Mutating a nanobody against ribosomal protein bS6

Our target is bS6, a protein of the small ribosomal subunit, here from a Spirochaetota bacterium. The site spans several strands and neighbouring loops, mixing hydrophobic and charged side chains.

Here is the target, possibly one domain of the protein: MNKYELIVILRPSDKLESLKEKVREILKKNQVVIESDDPWGIRSLAYTIDRANDGYYEYFIAQINPTAVSNIIAEFRLQPDILRYLFVKLPTLSKTA

And here is our starting nanobody: EVQLVESGGGLVQPGGSLRLSCTTSTSDFIIVIAGWYRQAPGKQRELVASIYRSGEIVYADSMKGRFTISRDNARNTVFLEMNNLTTEDTAVYYCNALLLDGGADFEHYWGQGTQVTVSS

Backbone model:
Amino acid sequence: MNKYELIVILRPSDKLESLKEKVREILKKNQVVIESDDPWGIRSLAYTIDRANDGYYEYFIAQINPTAVSNIIAEFRLQPDILRYLFVKLPTLSKTA
Amino acid sequence: EVQLVESGGGLVQPGGSLRLSCTTSTSDFIIVIAGWYRQAPGKQRELVASIYRSGEIVYADSMKGRFTISRDNARNTVFLEMNNLTTEDTAVYYCNALLLDGGADFEHYWGQGTQVTVSS
């Protein structure tokens, strides 16, 4: 398990709530442990993404097995209303000055 | 188009301090990972520090204890506080950031740089 930041951008349609649940279902199926969940809400996009001018943003900090990341991405790609996703692996030890 | 904008450079005497700032030109882009790099004349660009949106920080080993990186997510701004400056800190300082919502792919952007000059 490694610690990740995960940001998803979802199409803000009438199916948004079911899509949020689908995202969480995919994460749970892949044994992801969500440490925090920060919904940023609907925001304007700087560029149109797949004909969307707005996106619903959600920010997670989560423990994810590195071997599961490719499976999660493959499942996200099956959902056309998931506009963007970004996995950022956090360092194992925090370093401060 | 989005740009990273550095500020806060200038001329300072040895032992002095400066605070560098880096922000986006528009508020629609979110800084995910940001870092400060520097390049002295005739040298390779080197990492000074990086900061994640979580607040986790990586410093280059040579920079520990003298420089502090921080961020203000509400202002979409990253800072570098530099203390006890010496002439060896003279360089152009660059901001680099991974921006969210920067087009079809997530990309790292560079600022144009801000000059820091330490001389008596």
């Amino acid at each position: 398990m490694n610690k990740y930041e995960l940001i998803v951008i979802l199409r803000p349609s009438d199916k948004l709530e079911s899509l949020k649940e689908k995202v969480r279902e995919i994460l749970k199926k892949n044994q992801v442990v969500i440490e925090s969940d920060d919904p940023w809400g609907i925001r304007s996009l700087a560029y149109t993404i797949d004909r969307a001018n707005d996106g619903y943003y959600e920010y997670f900090i989560a423990q994810i097995n590195p071997t599961a990341v490719s499976n999660i991405i493959a499942e996200f790609r099956l959902q056309p209303d998931i506009l963007r996703y970004l996995f950022v692996k956090l360092p194992t030890l925090s370093k401060t000055a | 188009e989005v740009q990273l904008v550095e500020s806060g450079g200038g001329l300072v005497q040895p032992g002095g301090s400066l605070r560098l700032s880096c922000t986006t030109s528009t508020s629609d882009f979110i800084i995910v990972i940001a870092g400060w790099y520097r390049q002295a004349p005739g040298k390779q660009r080197e990492l000074v520090a990086s900061i994640y949106r979580s607040g986790e920080i990586v410093y280059a080993d040579s920079m520990k204890g003298r420089f502090t990186i921080s961020r203000d997510n509400a202002r979409n701004t990253v800072f570098l506080e530099m203390n006890n400056l010496t002439t060896e800190d003279t360089a152009v300082y660059y901001c680099n950031a991974l921006l969210l919502d920067g087009g079809a792919d997530f990309e790292h952007y560079w600022g144009q740089g801000t000059q820091v000059t330490v001389s008596s």

Each chain is numbered sequentially, without an antibody scheme. Nothing here is measured: the interfaces are modelled, and binding effects are predicted from them.

1. We begin with V32->I, E56->V, I57->T and D105->E. V32 touches the target's I7 and L86, E56 its K3 and L90; the others make no steady contact. Predicted binding is improved, making this the best design so far. The nanobody shifts: I32 meets target I7, V56 meets P91, and E105 forms a salt bridge with R84. Binder S54 and G102 gain hydrogen bonds to target E5 and A46. These links may help, but we cannot credit any one mutation.

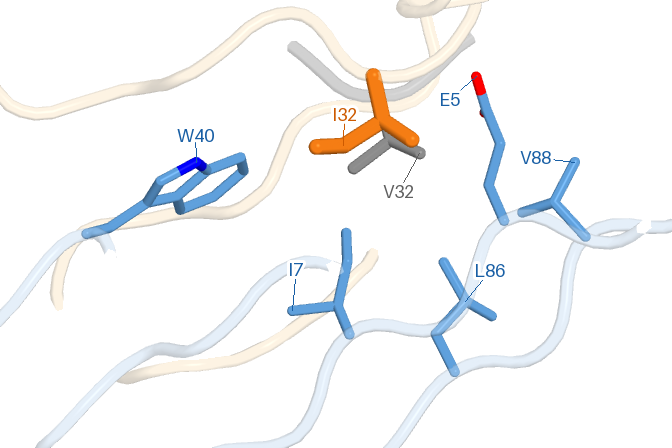
V32->I near target I7 and L86, with the old side chain gray, the new orange and target residues blue. Throughout, dashed lines are the polar contacts of just the one model drawn; the text goes by what most predictions agree on, which may be fewer bonds.

2. Building on that, we try F106->L in CDR3, where the ring lies against target I7 and L86. Predicted binding is essentially unchanged, so F106 stays. Leucine keeps only L86, while CDR1 gains contacts with target A46 and Y47, perhaps compensating.

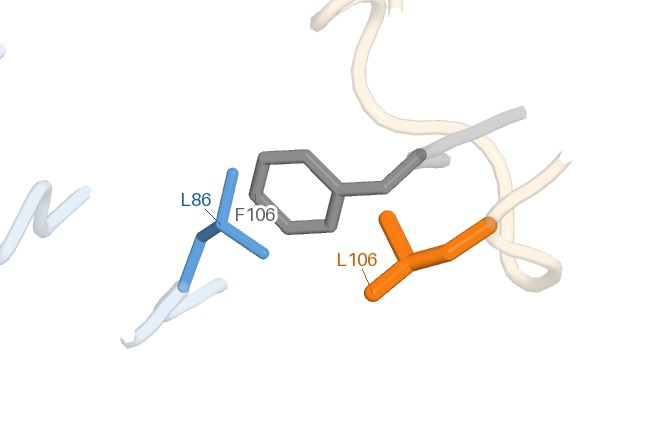
F106->L beside target L86.

3. V56->L lengthens a CDR2 side chain resting on target P91. This is a poorer predicted binder. Leucine trades P91 for L90 and S94, suggesting that compact valine fits this loop better.

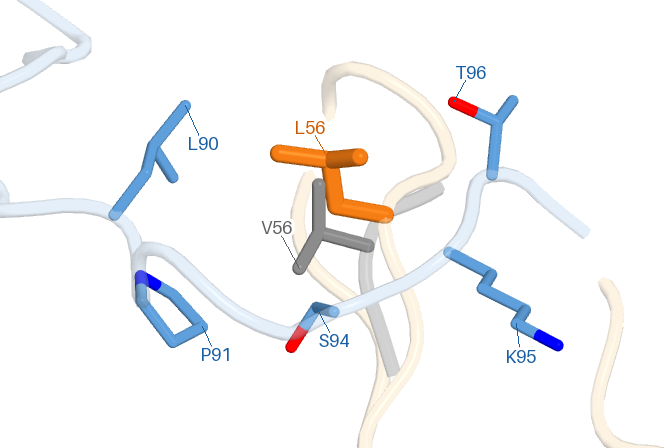
V56->L with target L90, P91 and S94.

4. Now take S54->Y in CDR2. Serine hydrogen-bonds to target E5 through both backbone and side chain. The mutation is predicted to weaken binding. Tyrosine touches target K3, E5, I61 and L90 but keeps only the backbone bond, so extra packing apparently cannot replace a well-placed hydroxyl.

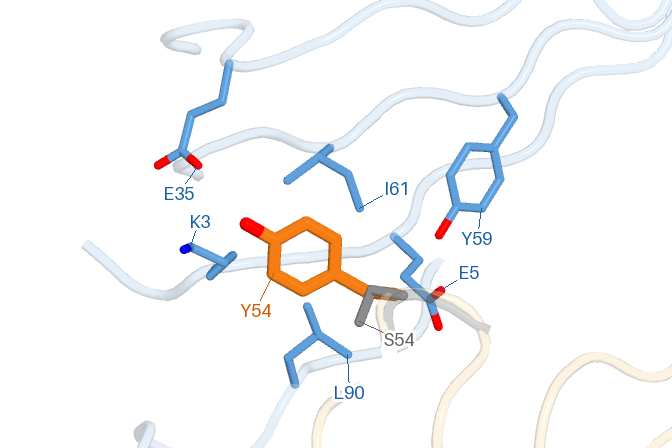
S54->Y among target K3, E5, I61 and L90.

5. Here we combine I33->F, R53->Y, S54->D and F106->Y. On the target, I33 touches V88, R53 lies against W40 and Y59, R53 and S54 bond to E5, and F106 covers I7 and L86. Predicted binding is greatly reduced. No reliable pose emerges; aspartate might repel E5, or the larger rings might crowd the interface.

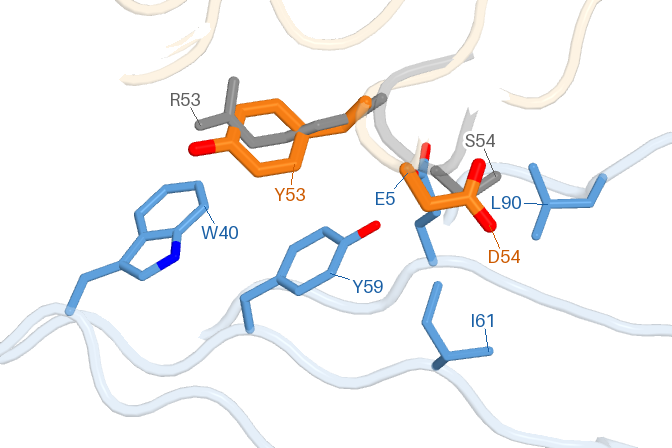
S54->D and R53->Y near target E5, W40 and Y59.

6. Consider R53->K with G102->D. Arginine contacts target E5, W40 and Y59, while the CDR3 glycine bonds backbone to backbone with target A46. Predicted binding stays about level, and neither mutation is kept. Lysine retains both aromatic contacts but loses the backbone bond to E5; aspartate adds packing against A46. A loss and a gain may be cancelling.

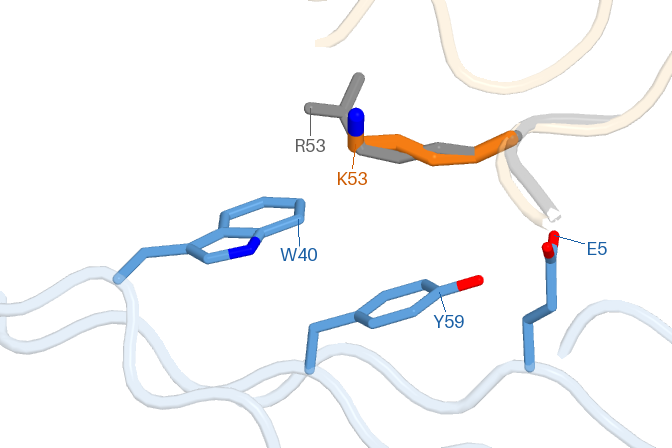
R53->K with target E5, W40 and Y59.

7. I30->Q and R53->F alter two neighbours of target W40, which also touch its R43 and Y59, respectively. We expect a weaker binder. Glutamine only grazes R43, and phenylalanine keeps the aromatic contacts without the backbone bond to target E5. Either loss could matter.

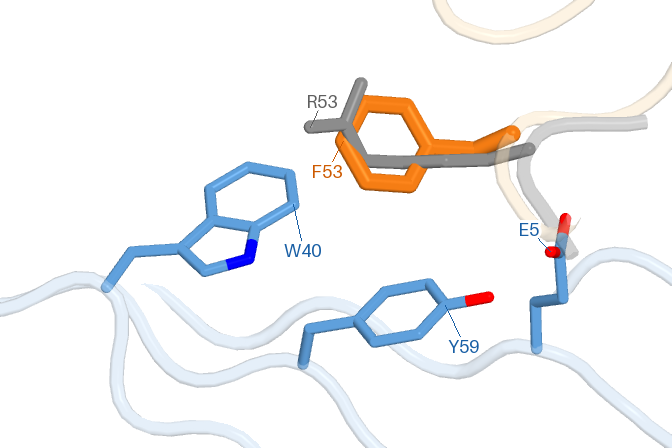
R53->F beside target E5, W40 and Y59.

8. This variant carries I30->L, S54->L, L100->V and G102->L. In order, the original residues contact the target's W40 and R43, its E5, its Y57 and its A46. Predicted binding is reduced. Most contacts survive, but L54, now against target I61, has no hydroxyl for E5. That echoes variant 4, though the cause isn't isolated.

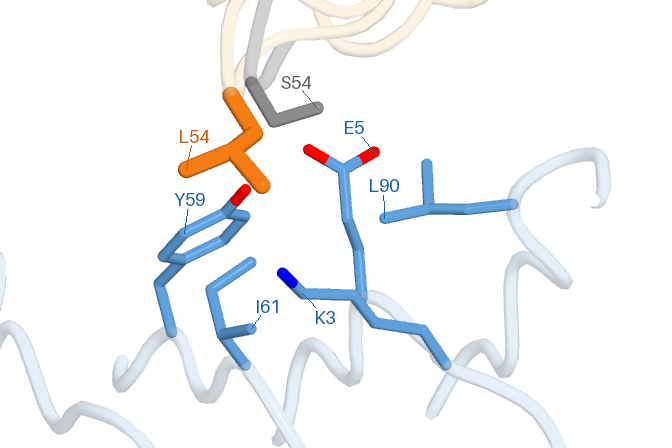
S54->L near target E5 and I61.

9. Y52->F removes the hydroxyl from a CDR2 ring lying across target V88, L90 and P91. It is predicted to weaken binding sharply. Phenylalanine touches E5 and L90, giving up V88 and P91. Perhaps the hydroxyl helps position the ring, although no hydrogen bond shows how.

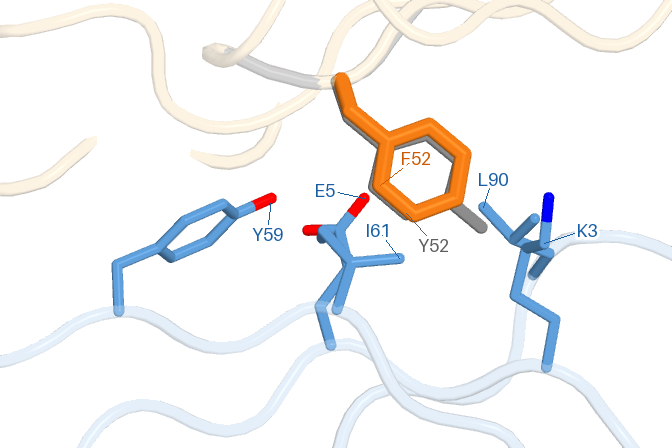
Y52->F with target E5 and L90.

10. With F106->I, we return to the ring over target I7 and L86. Predicted binding hardly moves, and we keep phenylalanine. Isoleucine holds only L86 while CDR1 gains contacts, as with leucine. This position seems to accept several hydrophobic shapes.

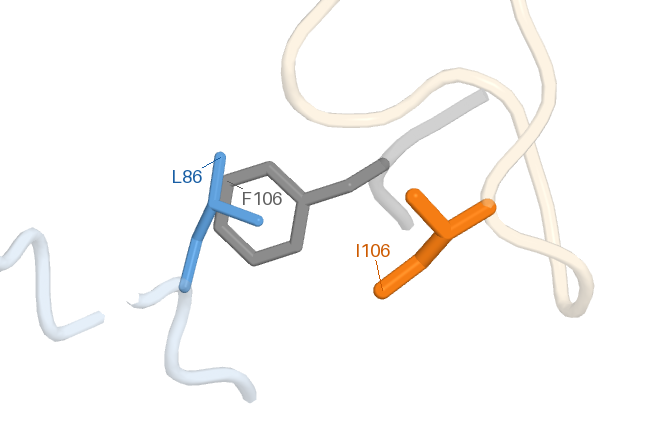
F106->I beside target L86.

11. E105->D shortens the CDR3 acid paired with target R84. Predicted binding is about the same, so E105 remains. Aspartate also makes the salt bridge in this setting, suggesting that charge matters more than length.

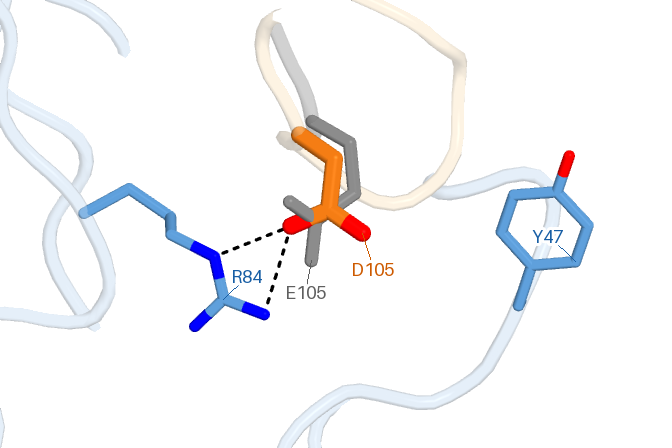
E105->D with target Y47 and R84.

12. Next come Y52->I and S54->N, replacing the ring on target V88, L90 and P91 and the hydroxyl on target E5. The result is a far poorer predicted binder. It cannot be placed with confidence, so its contacts are unknown, but both positions have already proved sensitive individually.

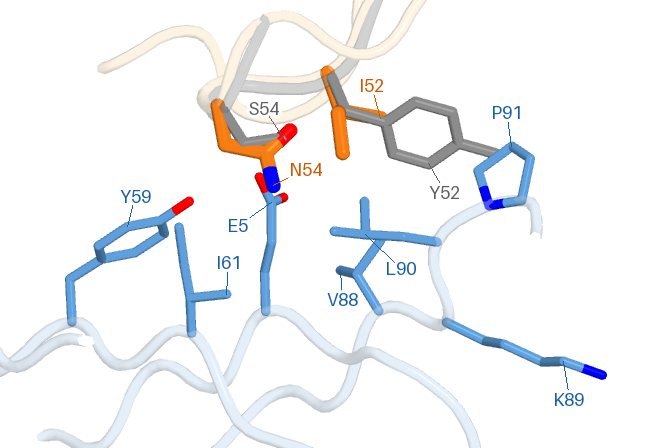
Y52->I and S54->N near target E5, V88, L90 and P91.

13. Now we take G102->D alone, at the backbone bond to target A46. It is predicted to strengthen binding, and joins the best design so far. Aspartate preserves the bond and rests against A46, plausibly supplying contact that glycine cannot. This suggests that R53->K offsets the benefit in variant 6.

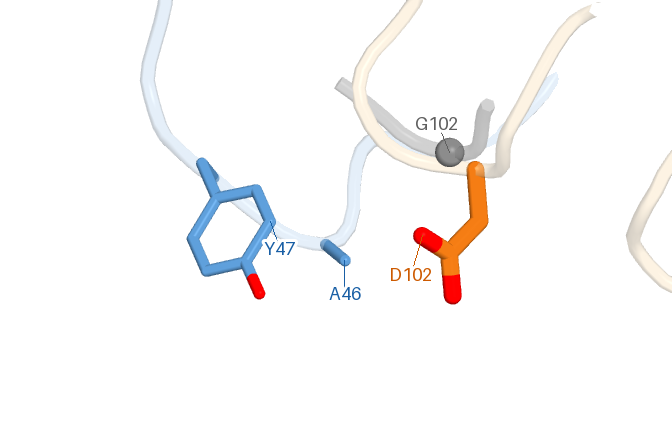
G102->D beside target A46 and Y47.

14. Staying in CDR3, we pair L98->I with E105->S. L98 brushes target L86, and E105 pairs with target R84. Predicted binding falls steeply. Neither new residue holds a steady contact. The lost salt bridge is the likelier cause, though L98->I may contribute.

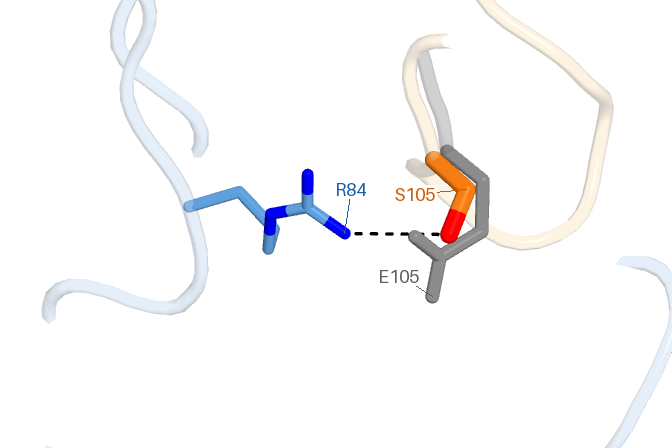
E105->S with target R84.

15. D28->G and L100->W change a CDR1 residue skimming target R43 and a CDR3 residue against target Y57. This is expected to be a much weaker binder. With no dependable pose, we can only speculate that tryptophan is too bulky or glycine loosens CDR1.

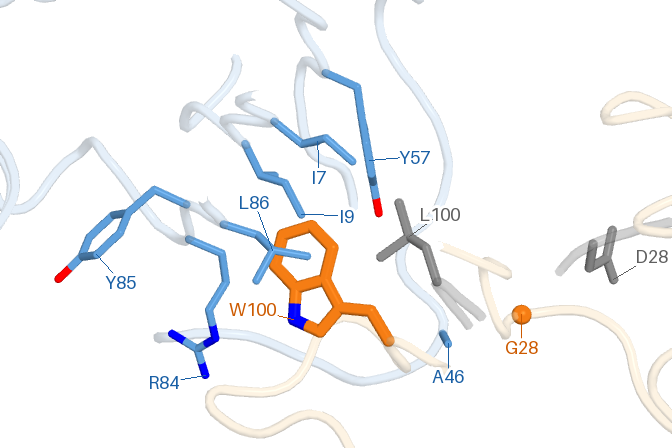
L100->W and D28->G near target I7, I9, A46 and Y57.

16. R53->V and S54->D replace both residues bonded to target E5, including the arginine against its W40 and Y59. Predicted binding is much reduced, and the pose is uncertain. As in variant 5, an acid beside E5 is a suspect, but both variants also lose arginine.

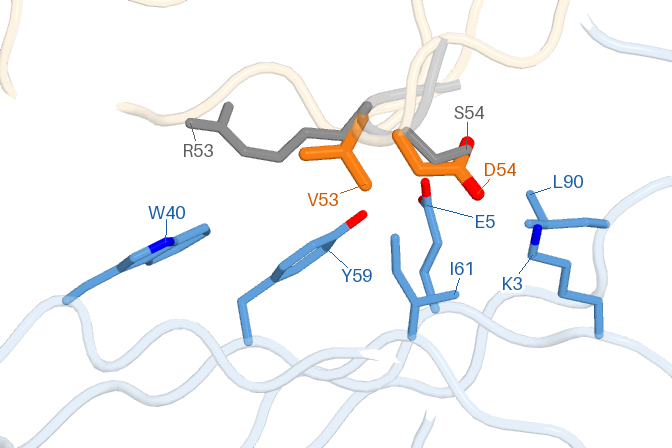
S54->D and R53->V with target E5, W40 and Y59.

17. Y52->W enlarges the ring on target V88, L90 and P91. We get a poorer predicted binder. Tryptophan keeps L90 and P91 but exchanges V88 for E5. Phenylalanine also loses V88, so tyrosine may sit best across this patch.

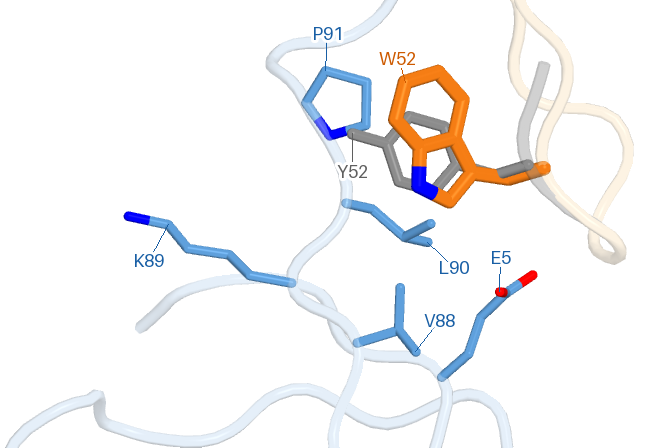
Y52->W among target E5, V88, L90 and P91.

18. L99->I and E107->Q change CDR3 residues with no steady target contact. Together they give a better predicted binder, now the best design so far. Neither new residue engages the target, but binder D28 gains a backbone hydrogen bond to target R43, and L100 reaches target I9. The effect may be indirect, through loop shape.

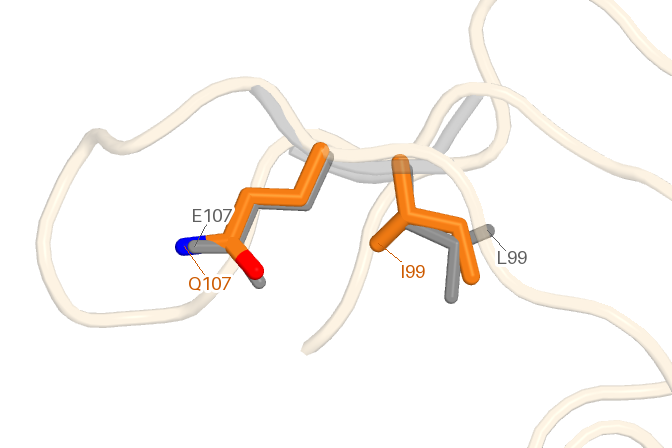
L99->I and E107->Q, with no target residue close enough to draw.

19. We combine I30->T, I32->T, R53->G and Y59->F. I30 touches target W40 and R43, I32 target I7, and R53 target E5, W40 and Y59; the binder's own Y59 touches target T96 and A97. Predicted binding is greatly reduced. The pose shifts and both threonines gain contacts, but G53 loses the aromatic packing and F59 loses A97. Stripping away nonpolar surface may outweigh the gains.

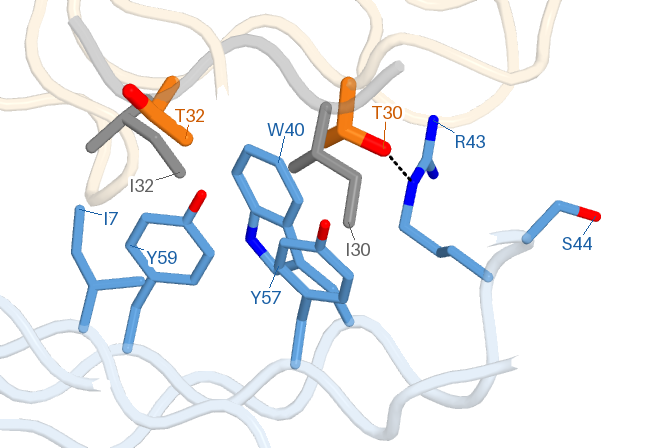
I30->T and I32->T near target I7, W40, R43, Y57 and Y59.

Our best design overall is therefore variant 18, carrying V32->I, E56->V, I57->T, L99->I, G102->D, D105->E and E107->Q. It is a far better predicted binder than the start, with a moderately confident modelled interface.

Here is its sequence: EVQLVESGGGLVQPGGSLRLSCTTSTSDFIIIIAGWYRQAPGKQRELVASIYRSGVTVYADSMKGRFTISRDNARNTVFLEMNNLTTEDTAVYYCNALILDDGAEFQHYWGQGTQVTVSS

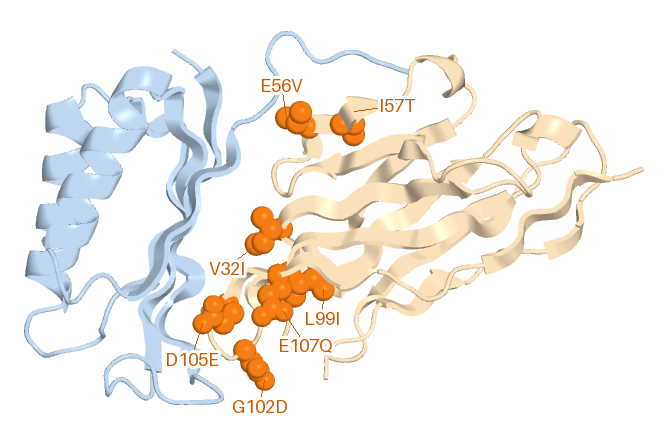
The whole final complex, with the target pale blue, the binder pale orange and side chains differing from the start as orange spheres.

So what does this target want? In CDR2, the predictions favor tyrosine at 52 against target V88, L90 and P91, arginine at 53 against its W40 and Y59, serine at 54 bonding to its E5, and compact valine at 56. In CDR3, they favor aspartate at 102 against target A46 and probably an acid of either length at 105 for target R84. Hydrophobic side chains at binder positions 30, 32, 33, 100 and 106 complete the core, with some freedom at 106.

The predictions argue against other rings at 52, bulk at 54 and leucine at 56. Less certainly, since these mutations come in combinations, they also discourage an acid at 54, polar residues at 30, tryptophan at 100 and losing the charge at 105.